The surface we are looking at is a patch of strands and loops, with the edge of a helix at one side. It belongs to a bacterial CRISPR-associated protein of the Csx3 family, and the binder covering it is an antibody Fv.

Here is the target: MSEIVIDMRQIYEGDQAKIKDIPDYIKKALELAGEGNEIILTGQGPIWLYLKIAHALHGKAVKLIYRSPVTGDIVIFDHSPY

And here is the starting design: VH: EVQLVQSGAEVKKPGSSVKVSCKASGGSFRDSGISWVRQAPGQGLEWMGVIFVINGRTNYAQKFQGRVTITADESTSTAYMELSSLRSEDTAVYYCARLQVTETIPEILYWGQGTLVTVSS VL: NFMLTQPHSVSESPGKTVTISCTRSSGKITLQDVQWYQQRPGSAPTTVIYENKKRFSGVPDRFSGSIDSSSNSASLTISGLKTEDEADYYCQSYDFSVTRYVFGGGTKLTVL

Folding the sequences together gives this model.
């Protein structure tokens, strides 16, 4: 199990994330996340992209954390055995 | 109109502490962050730390960790920066800077007028 | 950890155009937005540009910001230079993962 940080600006390119590109964004997030890892989502990006990626990772990541400079780390889910 | 008004200049001896205030007006103080940035004579801007008013969370630059304390008082819309164990190299103008805090981006947009702190024997 | 590198000084004549660069040492310039601040002698900094290219309230449209991914840099461009533009200019970016604000070393603009 590894800790993997995914920055929203790694997922989309250019100035603006595009709704039509959601399938590509999800594919990239899944590739970066792998299986059975602790995933940290962070970076500048739209709320809908965070939500789409978090939903997609639910069956893949053991643990998902949202990292914000304002709040620090917030556990979104933790599916670890214990 | 957003404004930040800082306390007046101070002269301090080495080993003492200084506490600088920064009173905010305009906008929502609760929804803001207050950063502290200093500038030694003839030098550039050096970030010291930040407080996010909504939850009181602070982050400090490593260089100042253990010597700096940043606080905020919502009832007076005032942030404070206290720097302890002062040395001569702490002589600088200290600025507060107000951030627009959104869910993901804390951007420095407004600056106080600065407070000169002189540390001399 | 990354640094933002600016030229130490630039100069240009009134009415002309100047560009001040801000180069990021590691990681992509596009990962976080870049801000620009103006500091006139003896005064506090004021915000000129935020979110890479948005002008702050009251800033003339002769000030503009841009990003160049190929050189991994941001730029502040001032057209129609006026003597009141003579100041120090700082770029700033943000390390989102550890809540760290990074300032460039500053550029002294002289208007001759």
């Amino acid at each position: 199990m590894s800790e993997i940080v995914i920055d929203m600006r790694q997922i989309y390119e250019g100035d603006q994330a595009k709704i039509k590109d959601i399938p590509d964004y999800i594919k990239k997030a899944l590739e970066l996340a792998g299986e059975g890892n602790e995933i940290i989502l962070t970076g500048q990006g739209p709320i809908w992209l965070y939500l789409k990626i978090a939903h997609a990772l639910h069956g893949k990541a053991v643990k998902l954390i949202y990292r914000s400079p304002v709040t620090g780390d917030i556990v979104i889910f933790d599916h670890s055995p214990y | 109109e957003v404004q930040l008004v800082q306390s007046g200049a101070e002269v301090k001896k080495p080993g003492s502490s200084v506490k600088v205030s920064c009173k905010a007006s305009g906008g929502s103080f609760r929804d803001s962050g207050i950063s502290w940035v200093r500038q030694a004579p003839g030098q550039g801007l050096e970030w010291m730390g930040v407080i996010f008013v909504i939850n009181g969370r602070t982050n400090y630059a490593q260089k100042f960790q253990g010597r700096v304390t940043i606080t905020a008082d919502e009832s007076t819309s005032t942030a404070y920066m206290e720097l302890s164990s002062l040395r001569s190299e702490d002589t600088a103008v200290y600025y507060c800077a107000r951030l627009q805090v959104t869910e993901t981006i804390p951007e420095i947009l407004y600056w106080g007028q600065g407070t000169l702190v002189t540390v001399s024997s | 950890n990354f640094m933002l590198t600016q030229p130490h000084s630039v100069s240009e004549s009134p009415g002309k155009t100047v560009t001040i660069s801000c180069t990021r040492s590691s990681g992509k310039i596009t990962l976080q937005d870049v801000q620009w601040y103006q500091q006139r002698p003896g005064s506090a900094p004021t915000t000129v540009i935020y979110e890479n290219k948005k002008r702050f309230s009251g800033v003339p449209d002769r000030f503009s910001g841009s990003i160049d991914s190929s050189s991994n840099s941001a730029s502040l461009t001032i057209s129609g230079l006026k003597t009141e533009d003579e100041a120090d200019y700082y770029c700033q970016s943000y390390d989102f993962s550890v809540t760290r604000y990074v300032f460039g070393g500053g550029t002294k603009l002289t208007v001759l």

All structures, and all verdicts on binding, are computed rather than measured. Numbering runs sequentially along each chain. Binder residues carry VH or VL, and unlabelled residues are the target's.

## Trial 1

We begin with VH I105R/VL L31P. VH Ile105 rests against Gln44, and VL Leu31 against Asp7 and Arg9. If these mutations were made, binding would probably be compromised. No reliable pose emerges to explain why, and the starting design remains the running best.

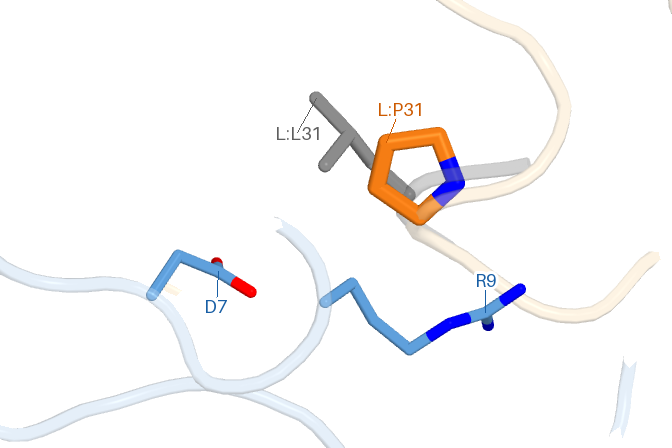
VL L31P near Asp7 and Arg9, with the old side chain gray, the new one orange and target residues blue. The close-ups each come from a single predicted structure, whose polar contacts are dashed; the discussion ignores those that don't recur across predictions.

## Trial 2

Next comes VH N55L/R57S. VH Asn55 hydrogen-bonds to the Val70 backbone, while VH Arg57 bonds to the Pro69 backbone and touches Thr71. If the binder takes on this pair, engagement will likely be impaired. The pose is uncertain, but leucine's side chain cannot hydrogen-bond, and serine may lack the reach.

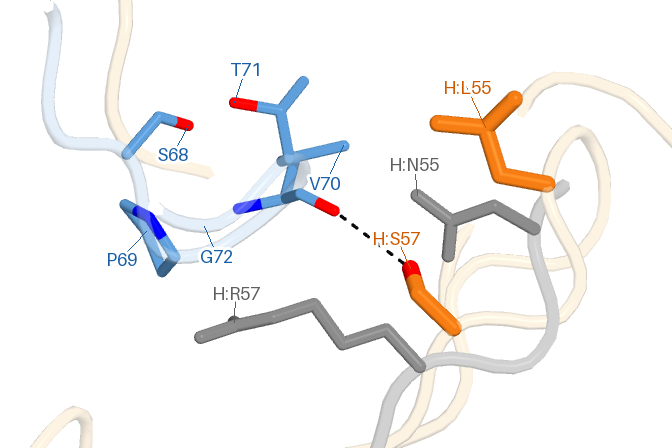
VH N55L/R57S beside the stretch from Ser68 to Gly72.

## Trial 3

Consider VL Y94F/F96P. Both original rings touch Pro69, and VL Phe96 also covers Thr42, Gly43 and Gln44. With these mutations, predicted binding holds steady, and we leave them behind. VL Phe94 keeps Pro69, while VL Pro96 only grazes the surface. New hydrogen bonds, from VH Thr104 to the Gly43 backbone and VL Gln32 to Asp7, may compensate.

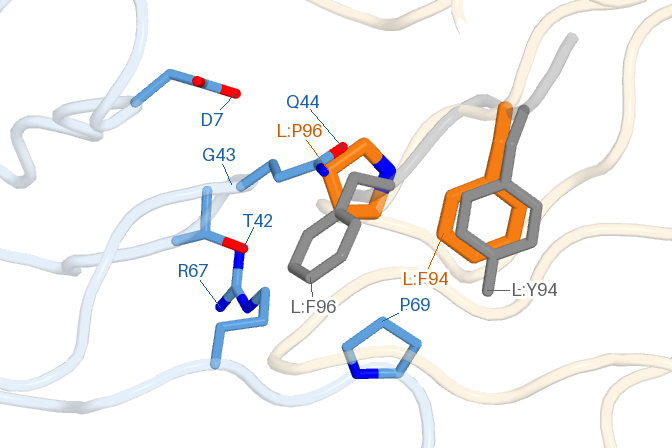
VL Y94F/F96P with Thr42, Gly43, Gln44 and Pro69.

## Trial 4

VH R57T/E103Q replaces the arginine bonded to the Pro69 backbone and a glutamate lying against Ile47. Binding would probably suffer. Without a dependable pose, we cannot trace the loss to particular contacts.

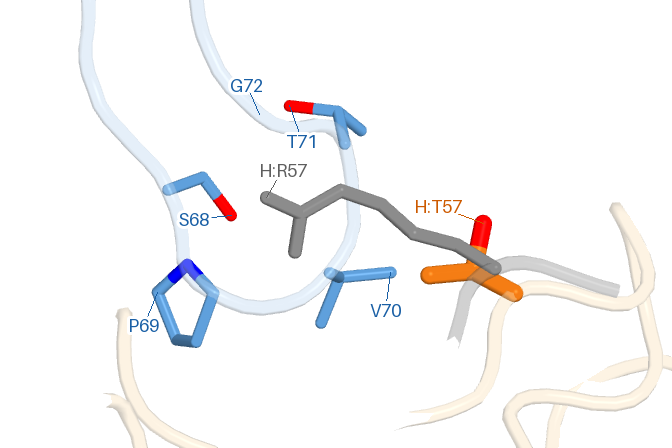
VH R57T near Pro69, Val70 and Thr71.

## Trial 5

Now take VL D33N/Y94F. VL Asp33 forms a salt bridge with Arg9 and hydrogen-bonds to Gln44, and VL Tyr94 touches Pro69. Engagement will likely be preserved, so the running best stands. VL Asn33 hydrogen-bonds to Arg9 and keeps a backbone bond to Gln44, while VL Phe94 still meets Pro69. A neutral polar partner apparently serves Arg9 too.

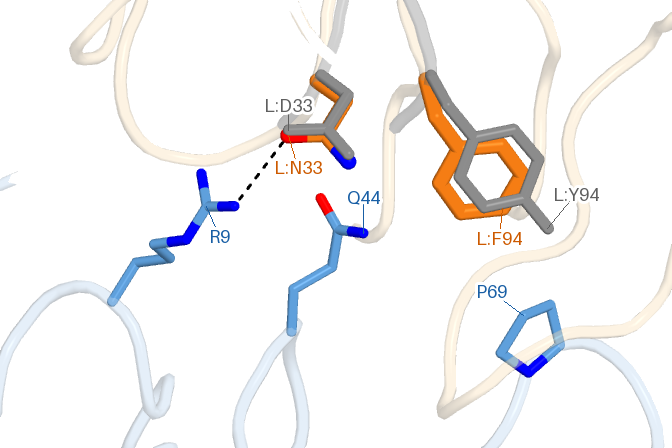
VL D33N/Y94F with Arg9, Gln44 and Pro69.

## Trial 6

VH I105T/VL F96E changes the isoleucine on Gln44 and the ring spanning Thr42, Gly43, Gln44 and Pro69. With this pair, predicted binding weakens sharply. There is no trustworthy pose, though burying a charge where the ring sat could be costly.

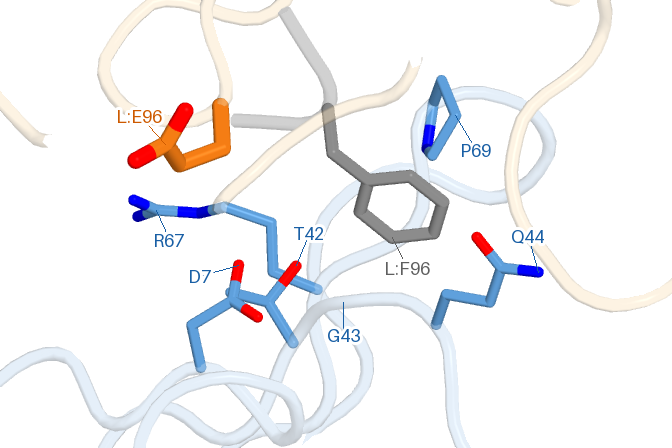
VL F96E near Thr42, Gly43, Gln44 and Pro69.

## Trial 7

In VH F52Y/I105K, the outgoing phenylalanine touches Pro69 and Val70, and the isoleucine touches Gln44. If these mutations were made, binding would probably be improved, so this becomes the running best. Both replacements keep those contacts. Elsewhere, VH Arg57 reaches Gly72, VH Glu103 hydrogen-bonds to Ser68, and the VL Ser97 backbone bonds to Arg67, while VL Asp33 loses a bond to Gln44 and VL Thr99 leaves Pro69. The gain may come from this wider resettling.

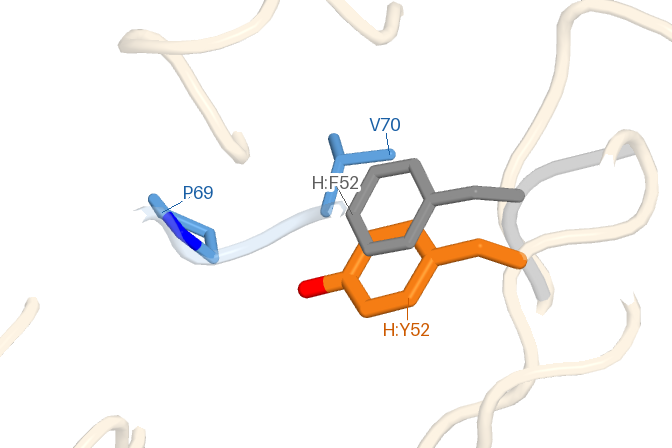
VH F52Y with Pro69 and Val70.

## Trial 8

VH P106F/VL D33L exchanges a proline lying on Pro69 and the aspartate paired with Arg9. If the binder takes these on, engagement will likely be badly impaired. No pose is convincing, but phenylalanine may crowd the loop, and leucine offers Arg9 no polar partner.

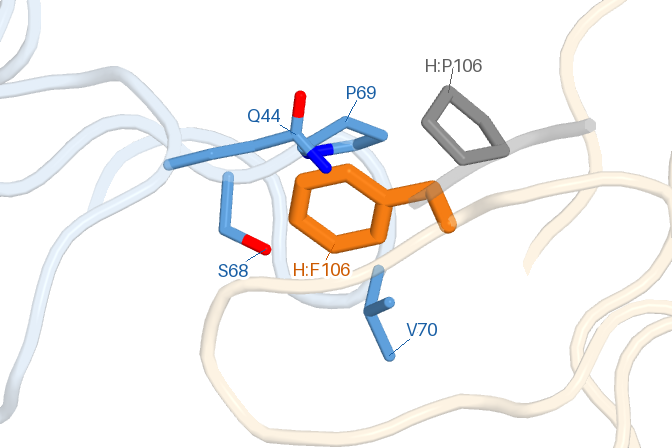
VH P106F near Gln44, Ser68, Pro69 and Val70.

## Trial 9

Turn to VH R57S/E103L. The arginine holds the Pro69 backbone and lies along Thr71 and Gly72, and the glutamate bonds to Ser68. With these mutations, modelled binding weakens. VH Ser57 makes no lasting contact and VH Leu103 merely brushes Val70, so lost hydrogen bonds are a plausible cause.

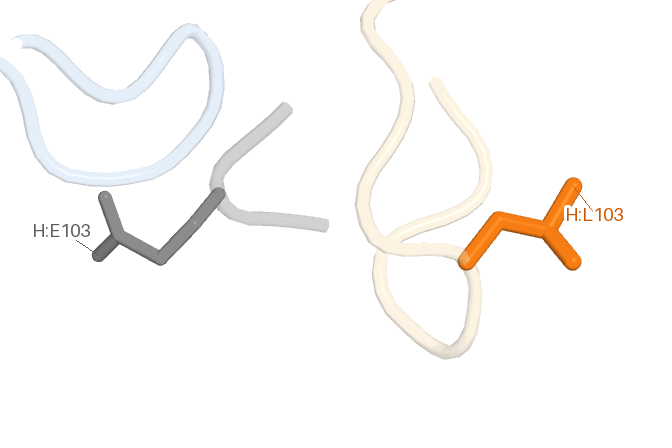
VH E103L, with the old binder laid onto the new pose and no target residue close enough to draw.

## Trial 10

VH E103M/VL T99L alters that same Ser68-bonded glutamate and a threonine now touching Arg67. Binding would probably be improved, and we carry both forward. VH Met103 settles on Tyr66, and VL Leu99 spreads across Arg67, Ser68 and Pro69. VH Arg57 adds packing and a backbone bond at Val70, although VH Lys105 leaves Gln44. Broader nonpolar coverage may explain the gain.

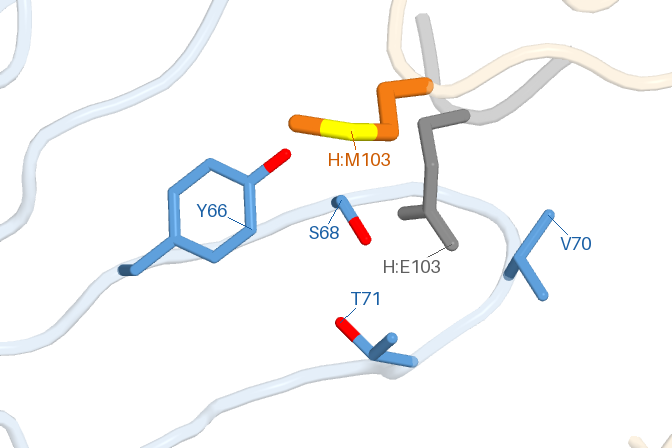
VH E103M with Tyr66, Ser68, Val70 and Thr71.

## Trial 11

What about VH P106V/VL L31I? The proline sits on Pro69, and the leucine on Asp7, Arg9 and Gln10. Engagement will likely be preserved, and the running best stays. Both replacements keep the same partners, which suggests that similarly sized aliphatic residues fit.

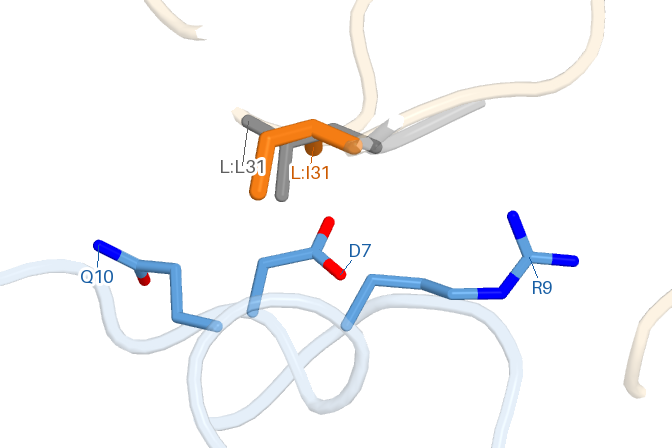
VL L31I with Asp7, Arg9 and Gln10.

## Trial 12

VH M103E/VL L31I changes the methionine on Tyr66 and, again, the leucine on Asp7, Arg9 and Gln10. With this pair, predicted binding holds steady, and neither is adopted. VH Glu103 hydrogen-bonds to Tyr66 and Ser68, perhaps a fair trade for methionine's packing. VL Ile31 keeps the leucine's contacts, VH Thr104 gains Gly43, and VL Thr30 loses its backbone bond to Arg9.

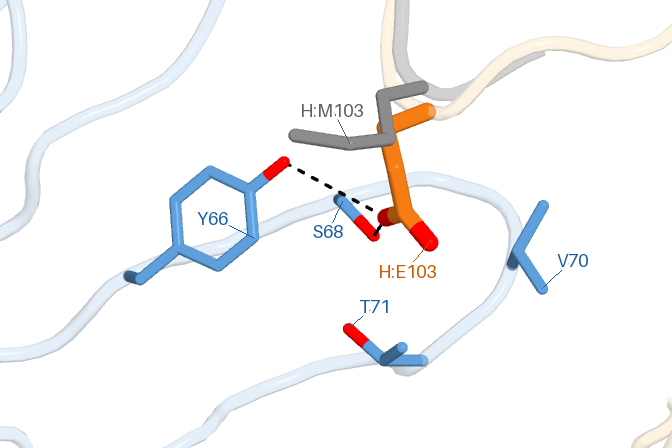
VH M103E near Tyr66 and Ser68.

## Trial 13

In VH I54W/VL F96Q, we replace an isoleucine skimming Val70 and the ring on Thr42, Gly43 and Pro69. Binding would probably be severely compromised. The pose is unresolved, so added bulk, lost ring packing or both could be responsible.

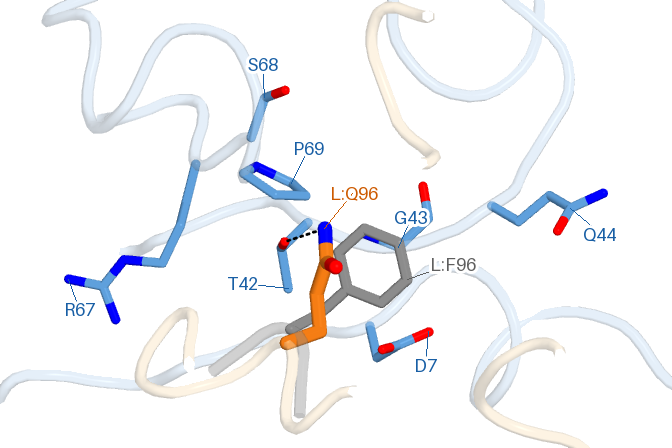
VL F96Q near Thr42, Gly43 and Pro69.

## Trial 14

Next is VH R57G/VL L99Q. The arginine bonds to the Pro69 and Val70 backbone, and the leucine covers Arg67 through Pro69. If the binder takes these on, engagement will likely be greatly impaired. VH Gly57 has no stable contact, and VL Gln99 retains only Arg67. New bonds, including one from VH Tyr52 to the Pro69 backbone, apparently cannot make up the difference.

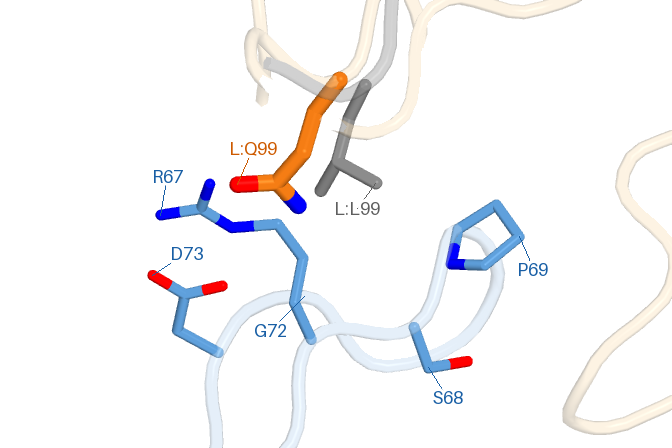
VL L99Q with Arg67, Ser68 and Pro69.

## Trial 15

VH Y52F/VL L99T restores starting residues in place of the tyrosine on Pro69 and Val70 and the leucine on Arg67 through Pro69. With these reversions, predicted binding weakens greatly. VH Phe52 keeps its contacts, but VL Thr99 touches only Pro69, and VH Arg57 lets go of Val70. Thinner coverage of this loop is the likely cause.

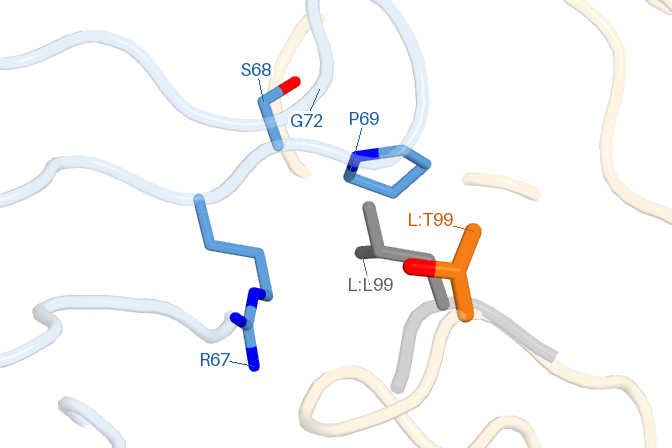
VL L99T with Arg67, Ser68, Pro69 and Gly72.

## Trial 16

VH N55Y/VL F96N swaps the asparagine bonded to the Val70 backbone and the ring on Thr42, Gly43 and Pro69. If these were made, binding would probably be compromised. VH Tyr55 touches Val70 without the bond, VL Asn96 reaches only Thr42, and VH Val101 leaves Val70. Those losses seem to outweigh new contacts at Ser68 and Gly43.

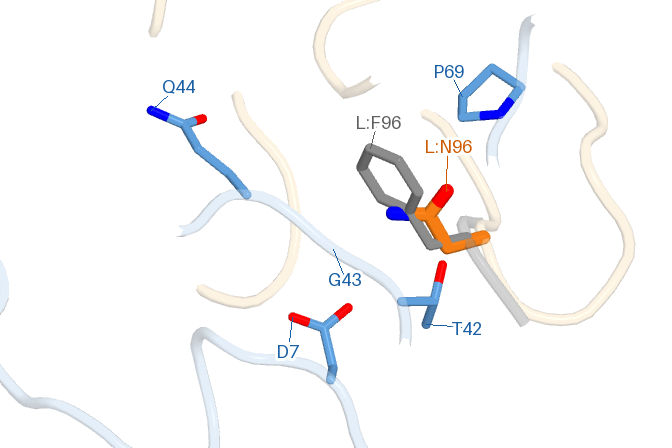
VL F96N with Thr42, Gly43 and Pro69.

## Trial 17

Now consider VH M103E/VL L31I/VL Q32N. The methionine rests on Tyr66, the leucine on Asp7, Arg9 and Gln10, and the glutamine grazes Arg9. Engagement will likely be enhanced, making this the running best. VH Glu103 bonds to Ser68, VL Ile31 keeps its partners, and VL Asn32 lightly touches Asp7 and Arg9. Only VL Q32N separates this from trial 12, so it appears decisive in this setting, though its faint contacts do not explain why.

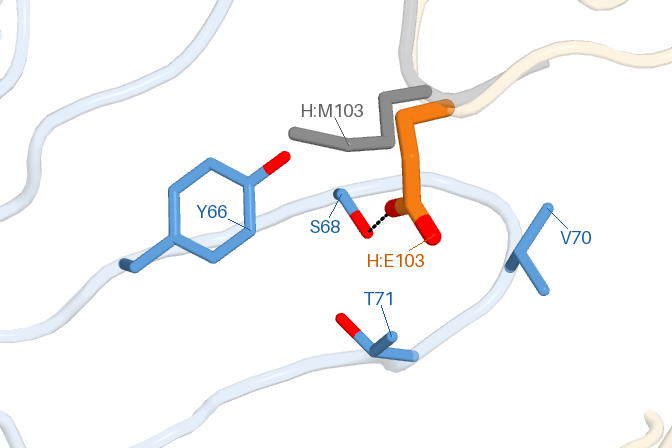
VH M103E with Tyr66, Ser68, Val70 and Thr71.

## Trial 18

VH Y52F/R57H changes the tyrosine on Pro69 and Val70 and the arginine bonded to their backbone. With this pair, predicted binding holds steady, and the running best stands. VH Phe52 keeps both contacts, while VH His57 bonds to the Val70 backbone and touches Val70 and Thr71. Histidine seems able to do much of arginine's job.

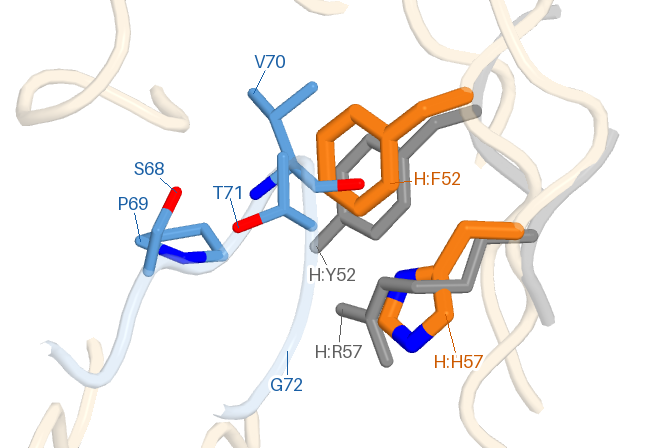
VH Y52F/R57H beside Pro69, Val70 and Thr71.

## What this target wants

The best design overall comes from trial 17. It carries VH F52Y/I105K and VL L31I/Q32N/T99L, has a confidently modelled interface, and is predicted to bind far better than the start.

Here is its sequence: VH: EVQLVQSGAEVKKPGSSVKVSCKASGGSFRDSGISWVRQAPGQGLEWMGVIYVINGRTNYAQKFQGRVTITADESTSTAYMELSSLRSEDTAVYYCARLQVTETKPEILYWGQGTLVTVSS VL: NFMLTQPHSVSESPGKTVTISCTRSSGKITINDVQWYQQRPGSAPTTVIYENKKRFSGVPDRFSGSIDSSSNSASLTISGLKTEDEADYYCQSYDFSVLRYVFGGGTKLTVL

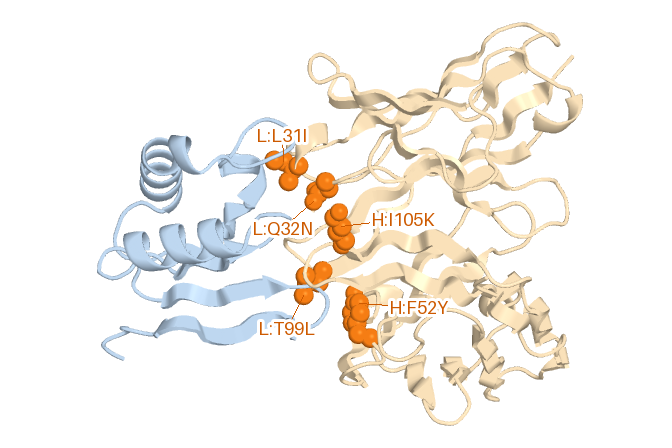
The whole final complex, with the target pale blue, the binder pale orange and side chains that differ from the start as orange spheres.

Because mutations came in groups, lessons about single positions are inferences. The predictions favor surrounding Pro69 and Val70 with aromatic rings at VH 52 and VL 94, a compact nonpolar residue at VH 106, and leucine at VL 99. They also favor hydrogen-bond donors for that loop's backbone: asparagine at VH 55, and arginine or histidine at VH 57. At VH 103, either glutamate bonding to Ser68 or methionine resting on Tyr66 serves.

Around Arg9, the predictions favor leucine or isoleucine at VL 31, asparagine at VL 32, and aspartate or asparagine at VL 33. Over Thr42 and Gly43 they favor phenylalanine at VL 96, although proline is tolerated in one pairing.

The choices to avoid, each seen only alongside another mutation, are polar or charged residues at VL 96, short ones at VH 57, polar ones at VL 99, a bulky ring at VH 106, and a nonpolar partner for Arg9 at VL 33.